# Side-chain changes at a minibinder interface with VapC4

A helical leucine, with lysines close by, lies against two phenylalanines of the starting binder. It belongs to the target, ribonuclease VapC4 from Methanococcales, which a 71-residue minibinder engages through two helices.

Target sequence: MYKIVPDTNFLIYVFKHKINFDYEIERALNTKFEIVILSPIKEELERLLKSRDLKGKEKLAVNLALAKIKNYKLVDYTANYADEAILNYAKENENVIVATNDKELKEKLMENNIPVMVVRQKKYFEIFGMV

Starting binder: MSAEDRRDFRAFIREAIQAIREAKARIPIVRRLYRRADGAGQRAYAEEHDDLVRQVPGNKEYIALTRGLLA

Here is the predicted structure of the unmutated complex.
Amino acid sequence: MYKIVPDTNFLIYVFKHKINFDYEIERALNTKFEIVILSPIKEELERLLKSRDLKGKEKLAVNLALAKIKNYKLVDYTANYADEAILNYAKENENVIVATNDKELKEKLMENNIPVMVVRQKKYFEIFGMV
Amino acid sequence: MSAEDRRDFRAFIREAIQAIREAKARIPIVRRLYRRADGAGQRAYAEEHDDLVRQVPGNKEYIALTRGLLA
Repeated sequence: MYKIVPDTNFLIYVFKHKINFDYEIERALNTKFEIVILSPIKEELERLLKSRDLKGKEKLAVNLALAKIKNYKLVDYTANYADEAILNYAKENENVIVATNDKELKEKLMENNIPVMVVRQKKYFEIFGMV
Repeated sequence: MSAEDRRDFRAFIREAIQAIREAKARIPIVRRLYRRADGAGQRAYAEEHDDLVRQVPGNKEYIALTRGLLA
């Protein structure tokens, strides 16, 4: 069973564009999976929601993400930064695929042989580093 | 919640409702095209059909979540 670990911006992008998250993962992976939310990601969404700079579709997307992630597995994870939490969790656990479009995080994950899922064209997911 | 936020959330709901209507209208057309197509065309229409069928419950969920935020 694969564990799909999204970063904050991936979640915001998914909900902003009404992407069917579970379906597009299923289509890209074609095997059993669960979505895992690390607590620093939820905390980052909560902080964004309190920001006065958050407006429009991004504000809606953050609200939708917080509502929807209640249906996903929450893992409490202590780290100073969200990307550090993701990288360390992925190193410590088997069958992790990290969902992110962040170039620096993607490079670090690939260097550690951790597959990366990216969102393409506001529509679908593609996985790099799987056999 | 501001009046601007409520307008944006309602617009999001309207977009999702329209997406459902368009998907439901397209599904029987794609089924007909699938039956008349050759192998490559059948694979493309089967893929489109699967996407359309999934869009209906997907957008219904977005409507429900967004309505919950408006409450």

All structures and binding outcomes here are computed, not measured. Each variant is built on and compared with the incumbent, the best design so far, and its changes are carried forward only where stated.

## The Leu60 patch and its rim

The binder is changed by D8Q, F9I and T66W. On helix 1, Asp8 grazes target Gly56 and Phe9 rests on Leu60; on helix 2, Thr66 grazes Leu60 and Leu64. What follows for predicted binding is impairment. Ile9 keeps Leu60 and Trp66 reaches target Lys18 and Leu64, but the binder shifts and its Asp5 loses a salt bridge to Lys59. Tryptophan's bulk may be responsible.

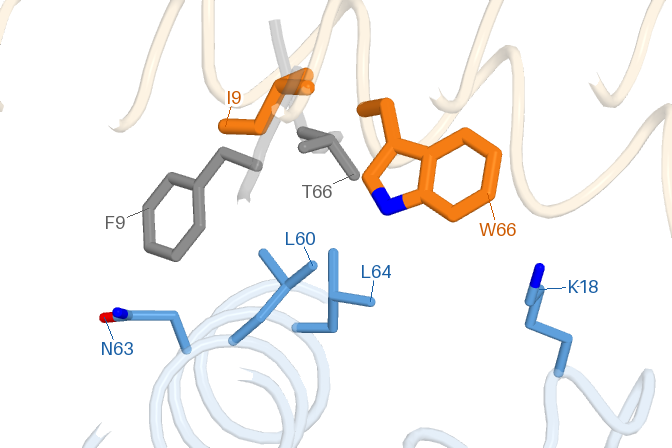
T66W and F9I near target Lys18, Leu60, Asn63 and Leu64, with old side chains gray, new ones orange and target residues blue. Only one of the repeated predictions is pictured each time, with dashes for its possible hydrogen bonds; the text follows the consensus of the predictions, so the two can differ.

F9R, E15Q and D50P alter residues that respectively contact target Leu60, pair with Lys18 and hydrogen-bond to Tyr23. This variant's predicted binding greatly underperforms the incumbent's. No reliable pose emerges; charge against leucine, a lost salt bridge and proline within helix 2 are all plausible causes.

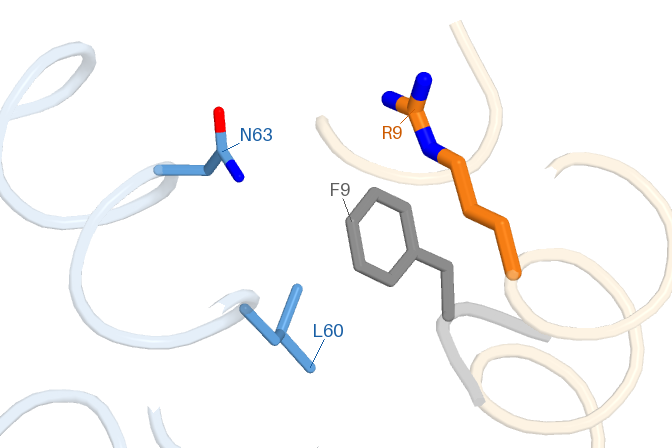
F9R laid onto the incumbent's pose, beside target Leu60 and Asn63.

F12Y, D51I and Y62W come together. Binder Phe12 lies against Lys18, Leu60 and Leu64, Asp51 pairs with Arg27, and Tyr62 nestles among Phe15, Lys18, Ile19 and Leu64. Binding is expected to decrease sharply. Tyr12 keeps the same partners, but Ile51 forfeits the salt bridge and Trp62 loses both packing and a backbone hydrogen bond with target Ile19, making these two the likelier causes.

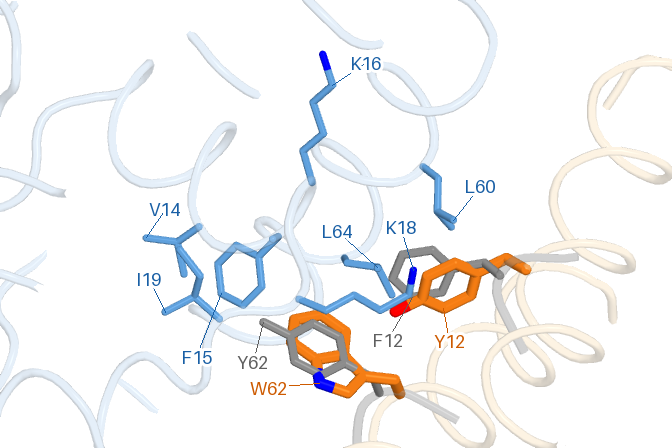
Y62W and F12Y among target Phe15, Lys18, Ile19, Leu60 and Leu64.

E61Q neutralizes a helix 2 glutamate paired with target Lys68. The variant is predicted to bind much like the incumbent. Gln61 only brushes target Asn20, suggesting that the salt bridge is dispensable.

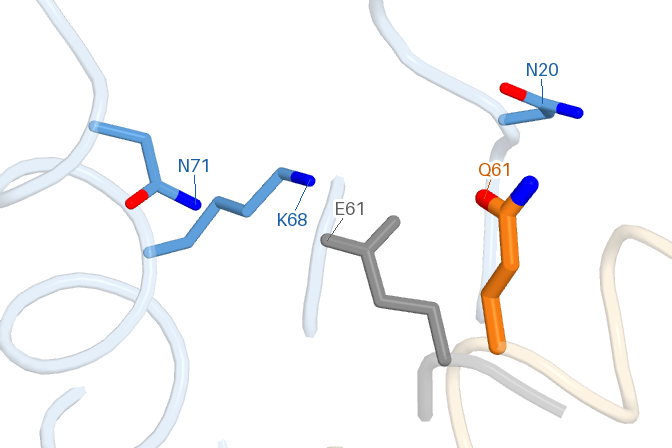
E61Q near target Asn20, Lys68 and Asn71.

With F9L, which replaces the ring resting on target Leu60, modelled binding comes out about equal. Leu9 retains that contact, so an aliphatic side chain apparently suffices for it.

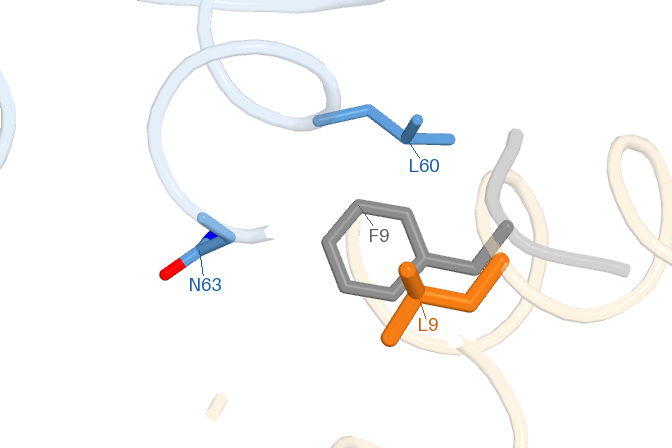
F9L beside target Leu60 and Asn63.

F12I and E15R replace the ring spanning target Lys18, Leu60 and Leu64 and the acid paired with Lys18. Following these changes, the target is predicted to be bound about as well as before. Ile12 keeps only Leu60, and Arg15 finds no lasting partner. The binder shifts, and new salt bridges from its Asp50 to Arg27 and its Arg54 to Glu24 may compensate.

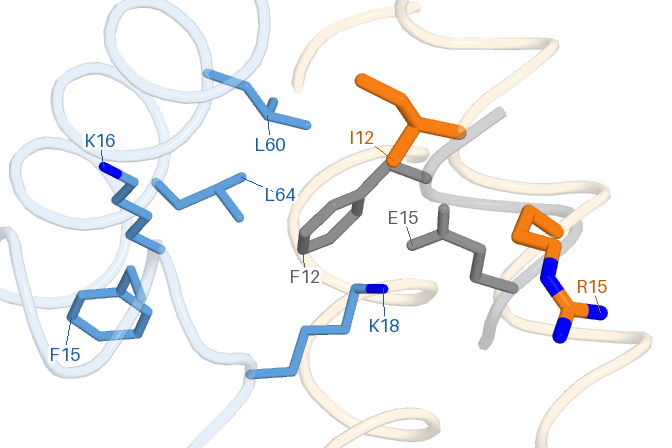
F12I and E15R near target Lys18, Leu60 and Leu64.

## Along helix 2

The binder is changed by D50I, at the aspartate hydrogen-bonded to target Tyr23. No net effect on binding is predicted. Ile50 leans on the same tyrosine, so nonpolar contact seems to substitute for the bond.

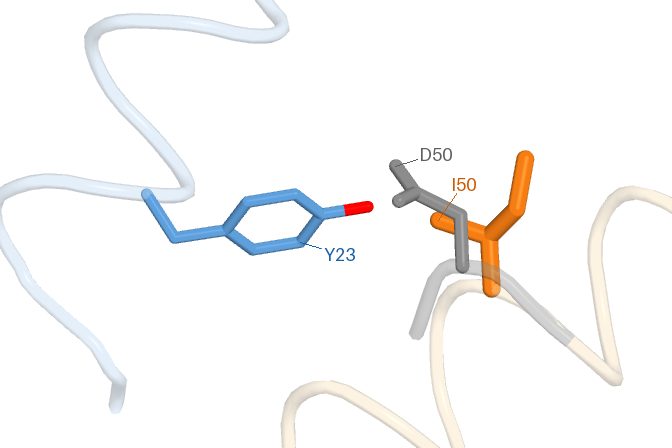
D50I beside target Tyr23.

L65I reshapes a side chain lying on target Leu64. This variant's computed binding parallels the incumbent's. Ile65 adds target Ala67, but binder Tyr62 loses its packing against Ile19 and Leu69 leaves Leu64, probably an even trade.

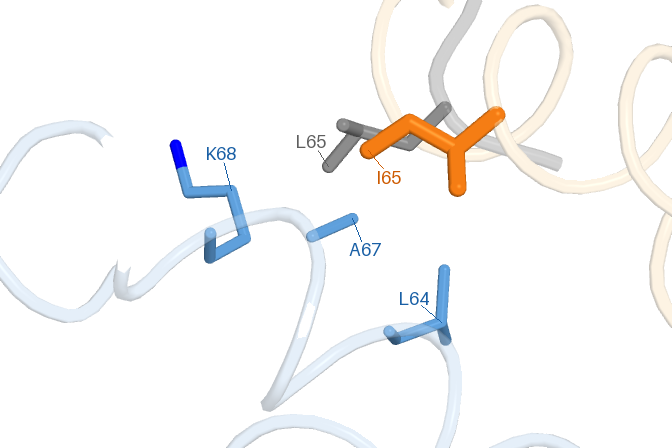
L65I near target Leu64, Ala67 and Lys68.

R54L replaces an arginine resting against target Tyr23. Binding is expected to stay level. Leu54 also meets the ring, suggesting that this contact needs no charge.

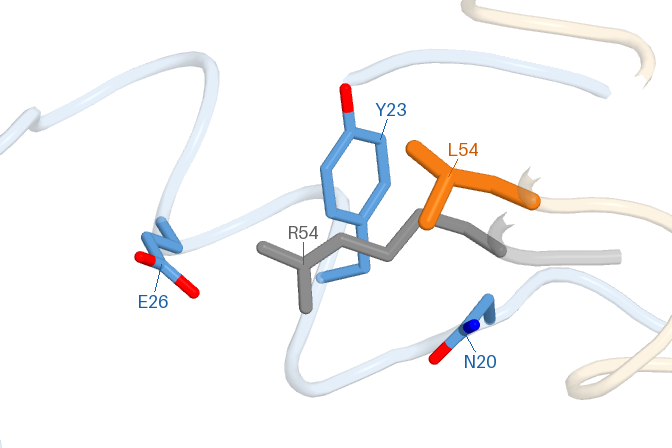
R54L near target Asn20, Tyr23 and Glu26.

D50A and D51N remove the acids engaging target Tyr23 and Arg27. The variant is modelled as binding just like the incumbent. Ala50 scarcely reaches Tyr23, but Asn51 hydrogen-bonds to both target residues and may cover the loss.

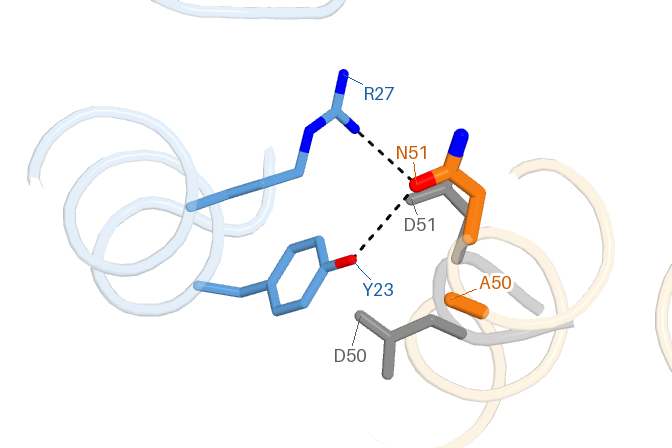
D50A and D51N beside target Tyr23 and Arg27.

## Around the Lys18 loop

D5Y, E47W and Y62W replace the salt-bridge partner of target Lys59, a glutamate grazing Arg27, and the tyrosine bonded to Ile19's backbone. Predicted binding comes out far weaker. Tyr5 contacts target Leu54, Gly56 and Lys59, and Trp47 lies against Arg27, but the salt bridge is gone. Trp62 bonds to Lys18's backbone and gives up Ile19 and Leu64. Both variants containing Y62W fare badly, which suggests a poor fit without isolating it.

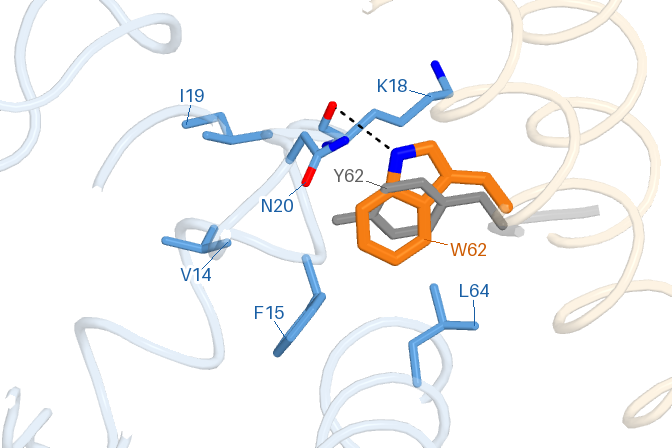
Y62W among target Phe15, Lys18, Ile19 and Leu64.

A16W enlarges a helix 1 alanine touching target Lys18, while D50G removes the side chain bonded to Tyr23. The target is expected to be bound as well as by the incumbent. Trp16 adds Leu60 in a shifted pose, perhaps offsetting the disengagement of position 50 and binder Glu15's lost salt bridge to Lys18.

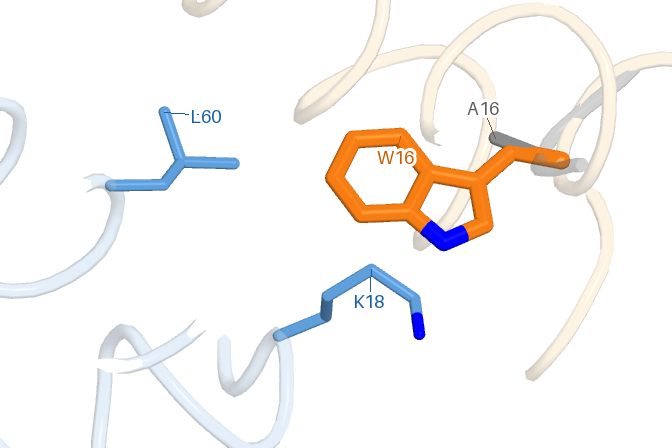
A16W near target Lys18 and Leu60, with the old binder laid onto the new pose.

The binder is changed by G58S, where helix 2 skims target Asn20. Predicted binding shows no net effect. Ser58 settles against Asn20, apparently too small an addition to matter.

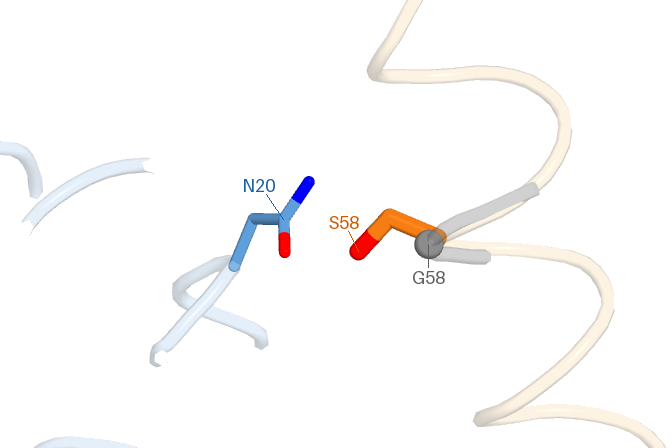
G58S beside target Asn20.

## Helix 1 and the facing target helix

F9Y adds a hydroxyl to the ring on target Leu60. This variant's predicted binding outperforms the incumbent's, and the change is carried forward. Tyr9 keeps Leu60 and hydrogen-bonds to target Asn63. That bond is the likely benefit, since leucine preserves the packing alone and gains nothing. Binder Tyr62 also bonds to Val14's backbone, but it does so in several neutral variants too.

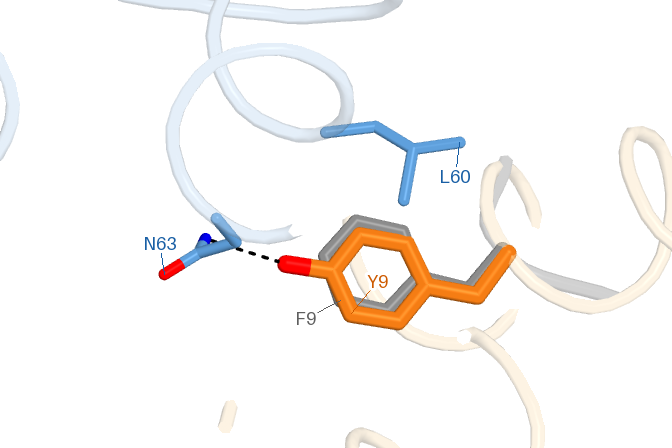
F9Y beside target Leu60 and Asn63.

F12Y alters the ring on target Lys18, Leu60 and Leu64, while A19E and K60H alter residues without stable contacts. Binding is expected to increase, and all three changes are carried forward. In a shifted pose, Tyr12 lies against target Gly56, Lys57 and Leu60 and hydrogen-bonds to Lys57's backbone. Binder Glu19 pairs with Lys18, Glu15 switches to Lys57, and His60 stays unengaged. On helix 2, Asp50 takes over target Arg27 from Asp51, and Arg54 pairs with Glu24. This rearranged polar network plausibly explains the gain, and the earlier setback involving F12Y probably reflects its different context.

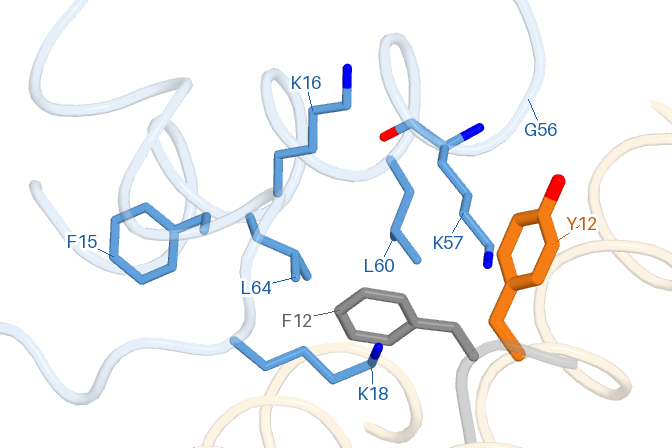
F12Y among target Lys18, Gly56, Lys57, Leu60 and Leu64.

I17K puts a charge at a helix 1 position with no persistent target contact. The variant is predicted to bind like the incumbent. Lys17 also finds no partner, consistent with a position outside the interface.

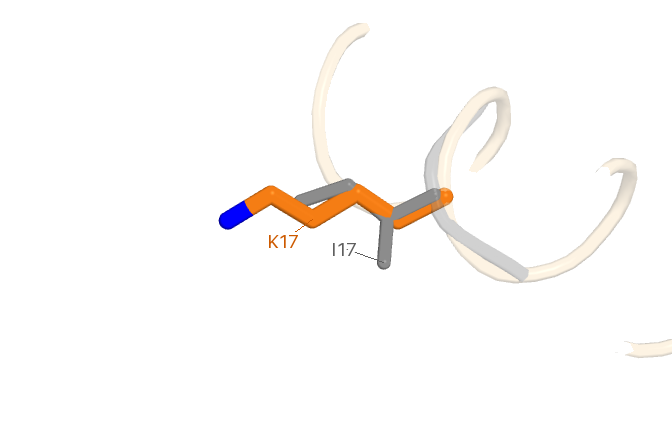
I17K, with no target residue near enough to draw.

With Y12F, which removes the hydroxyl from the residue bonded to target Lys57's backbone, computed binding comes out weaker. The pose shifts and Phe12 returns to Lys18, Leu60 and Leu64. This reversal isolates a contribution from Tyr12 in this background, probably as an anchor for the newer pose.

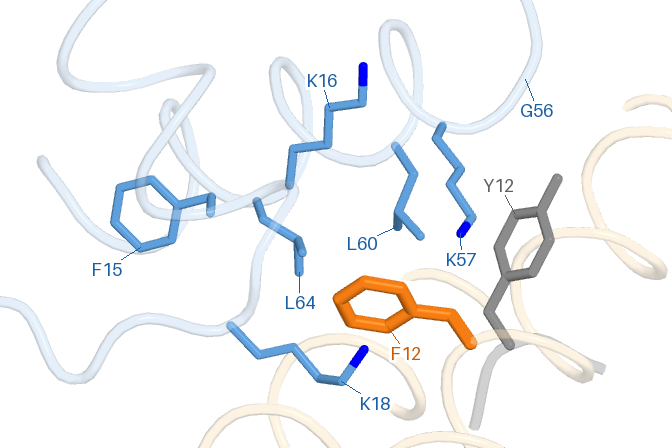
Y12F among target Lys18, Gly56, Lys57, Leu60 and Leu64.

## Beside Asn20 and Tyr23

A11R replaces a helix 1 alanine lacking stable contacts, and P57V a helix 2 proline resting on target Tyr23. Following these changes, the target is predicted to be bound better, and both are kept. Arg11 has no regular partner, whereas Val57 spans target Asn20 and Tyr23. Broader packing or a more regular helix may explain the gain, though neither change is tested alone.

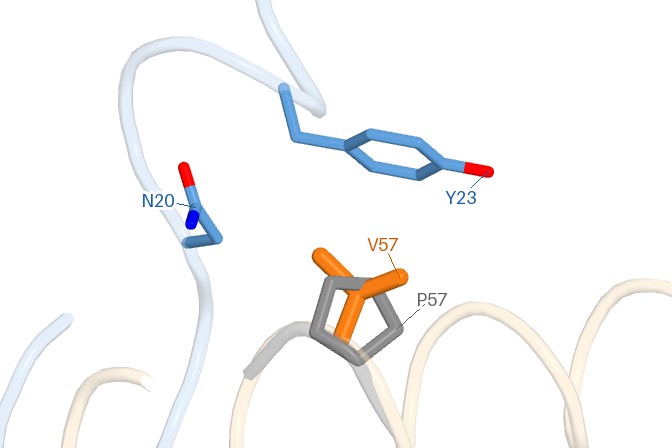
P57V beside target Asn20 and Tyr23.

## The interface as a whole

This last variant is the best overall. It carries F9Y, A11R, F12Y, A19E, P57V and K60H, has a confidently modelled interface, and is predicted to bind far better than the starting design.

Final binder: MSAEDRRDYRRYIREAIQEIREAKARIPIVRRLYRRADGAGQRAYAEEHDDLVRQVVGNHEYIALTRGLLA

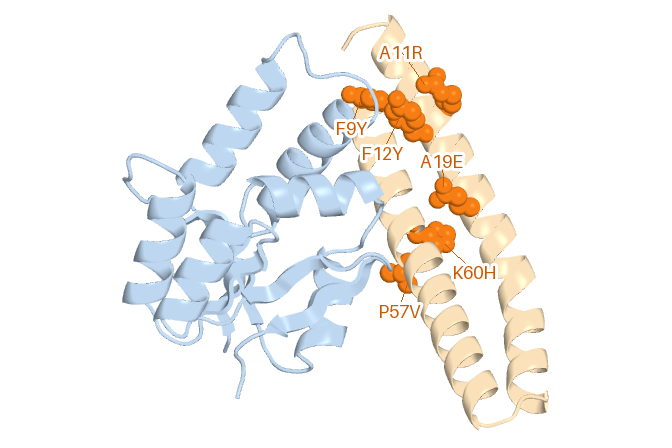
The final complex, with the target pale blue, the binder pale orange and side chains that differ from the start as orange spheres.

The predictions favor nonpolar cover over target Leu60 and Leu64, edged with hydrogen bonds. The clearest preferences are tyrosines at binder positions 9 and 12, which lie on Leu60 while bonding to Asn63 and the Lys57 backbone. Binder Tyr62, Leu65 and Leu69 complete the hydrophobic face, and valine at 57 appears to suit target Asn20 and Tyr23.

Around this core, acids at binder positions 5, 15, 19 and 50 complement target Lys59, Lys57, Lys18 and Arg27, although their individual worth is unresolved. In the starting background, positions 50, 54, 58, 61 and 65 accept the single changes tried with little predicted effect, so an added contact alone promises no gain. The predictions argue against tryptophan at 62 and, more tentatively, bulk at 66, charge at 9 and proline at 50, all seen only alongside other changes.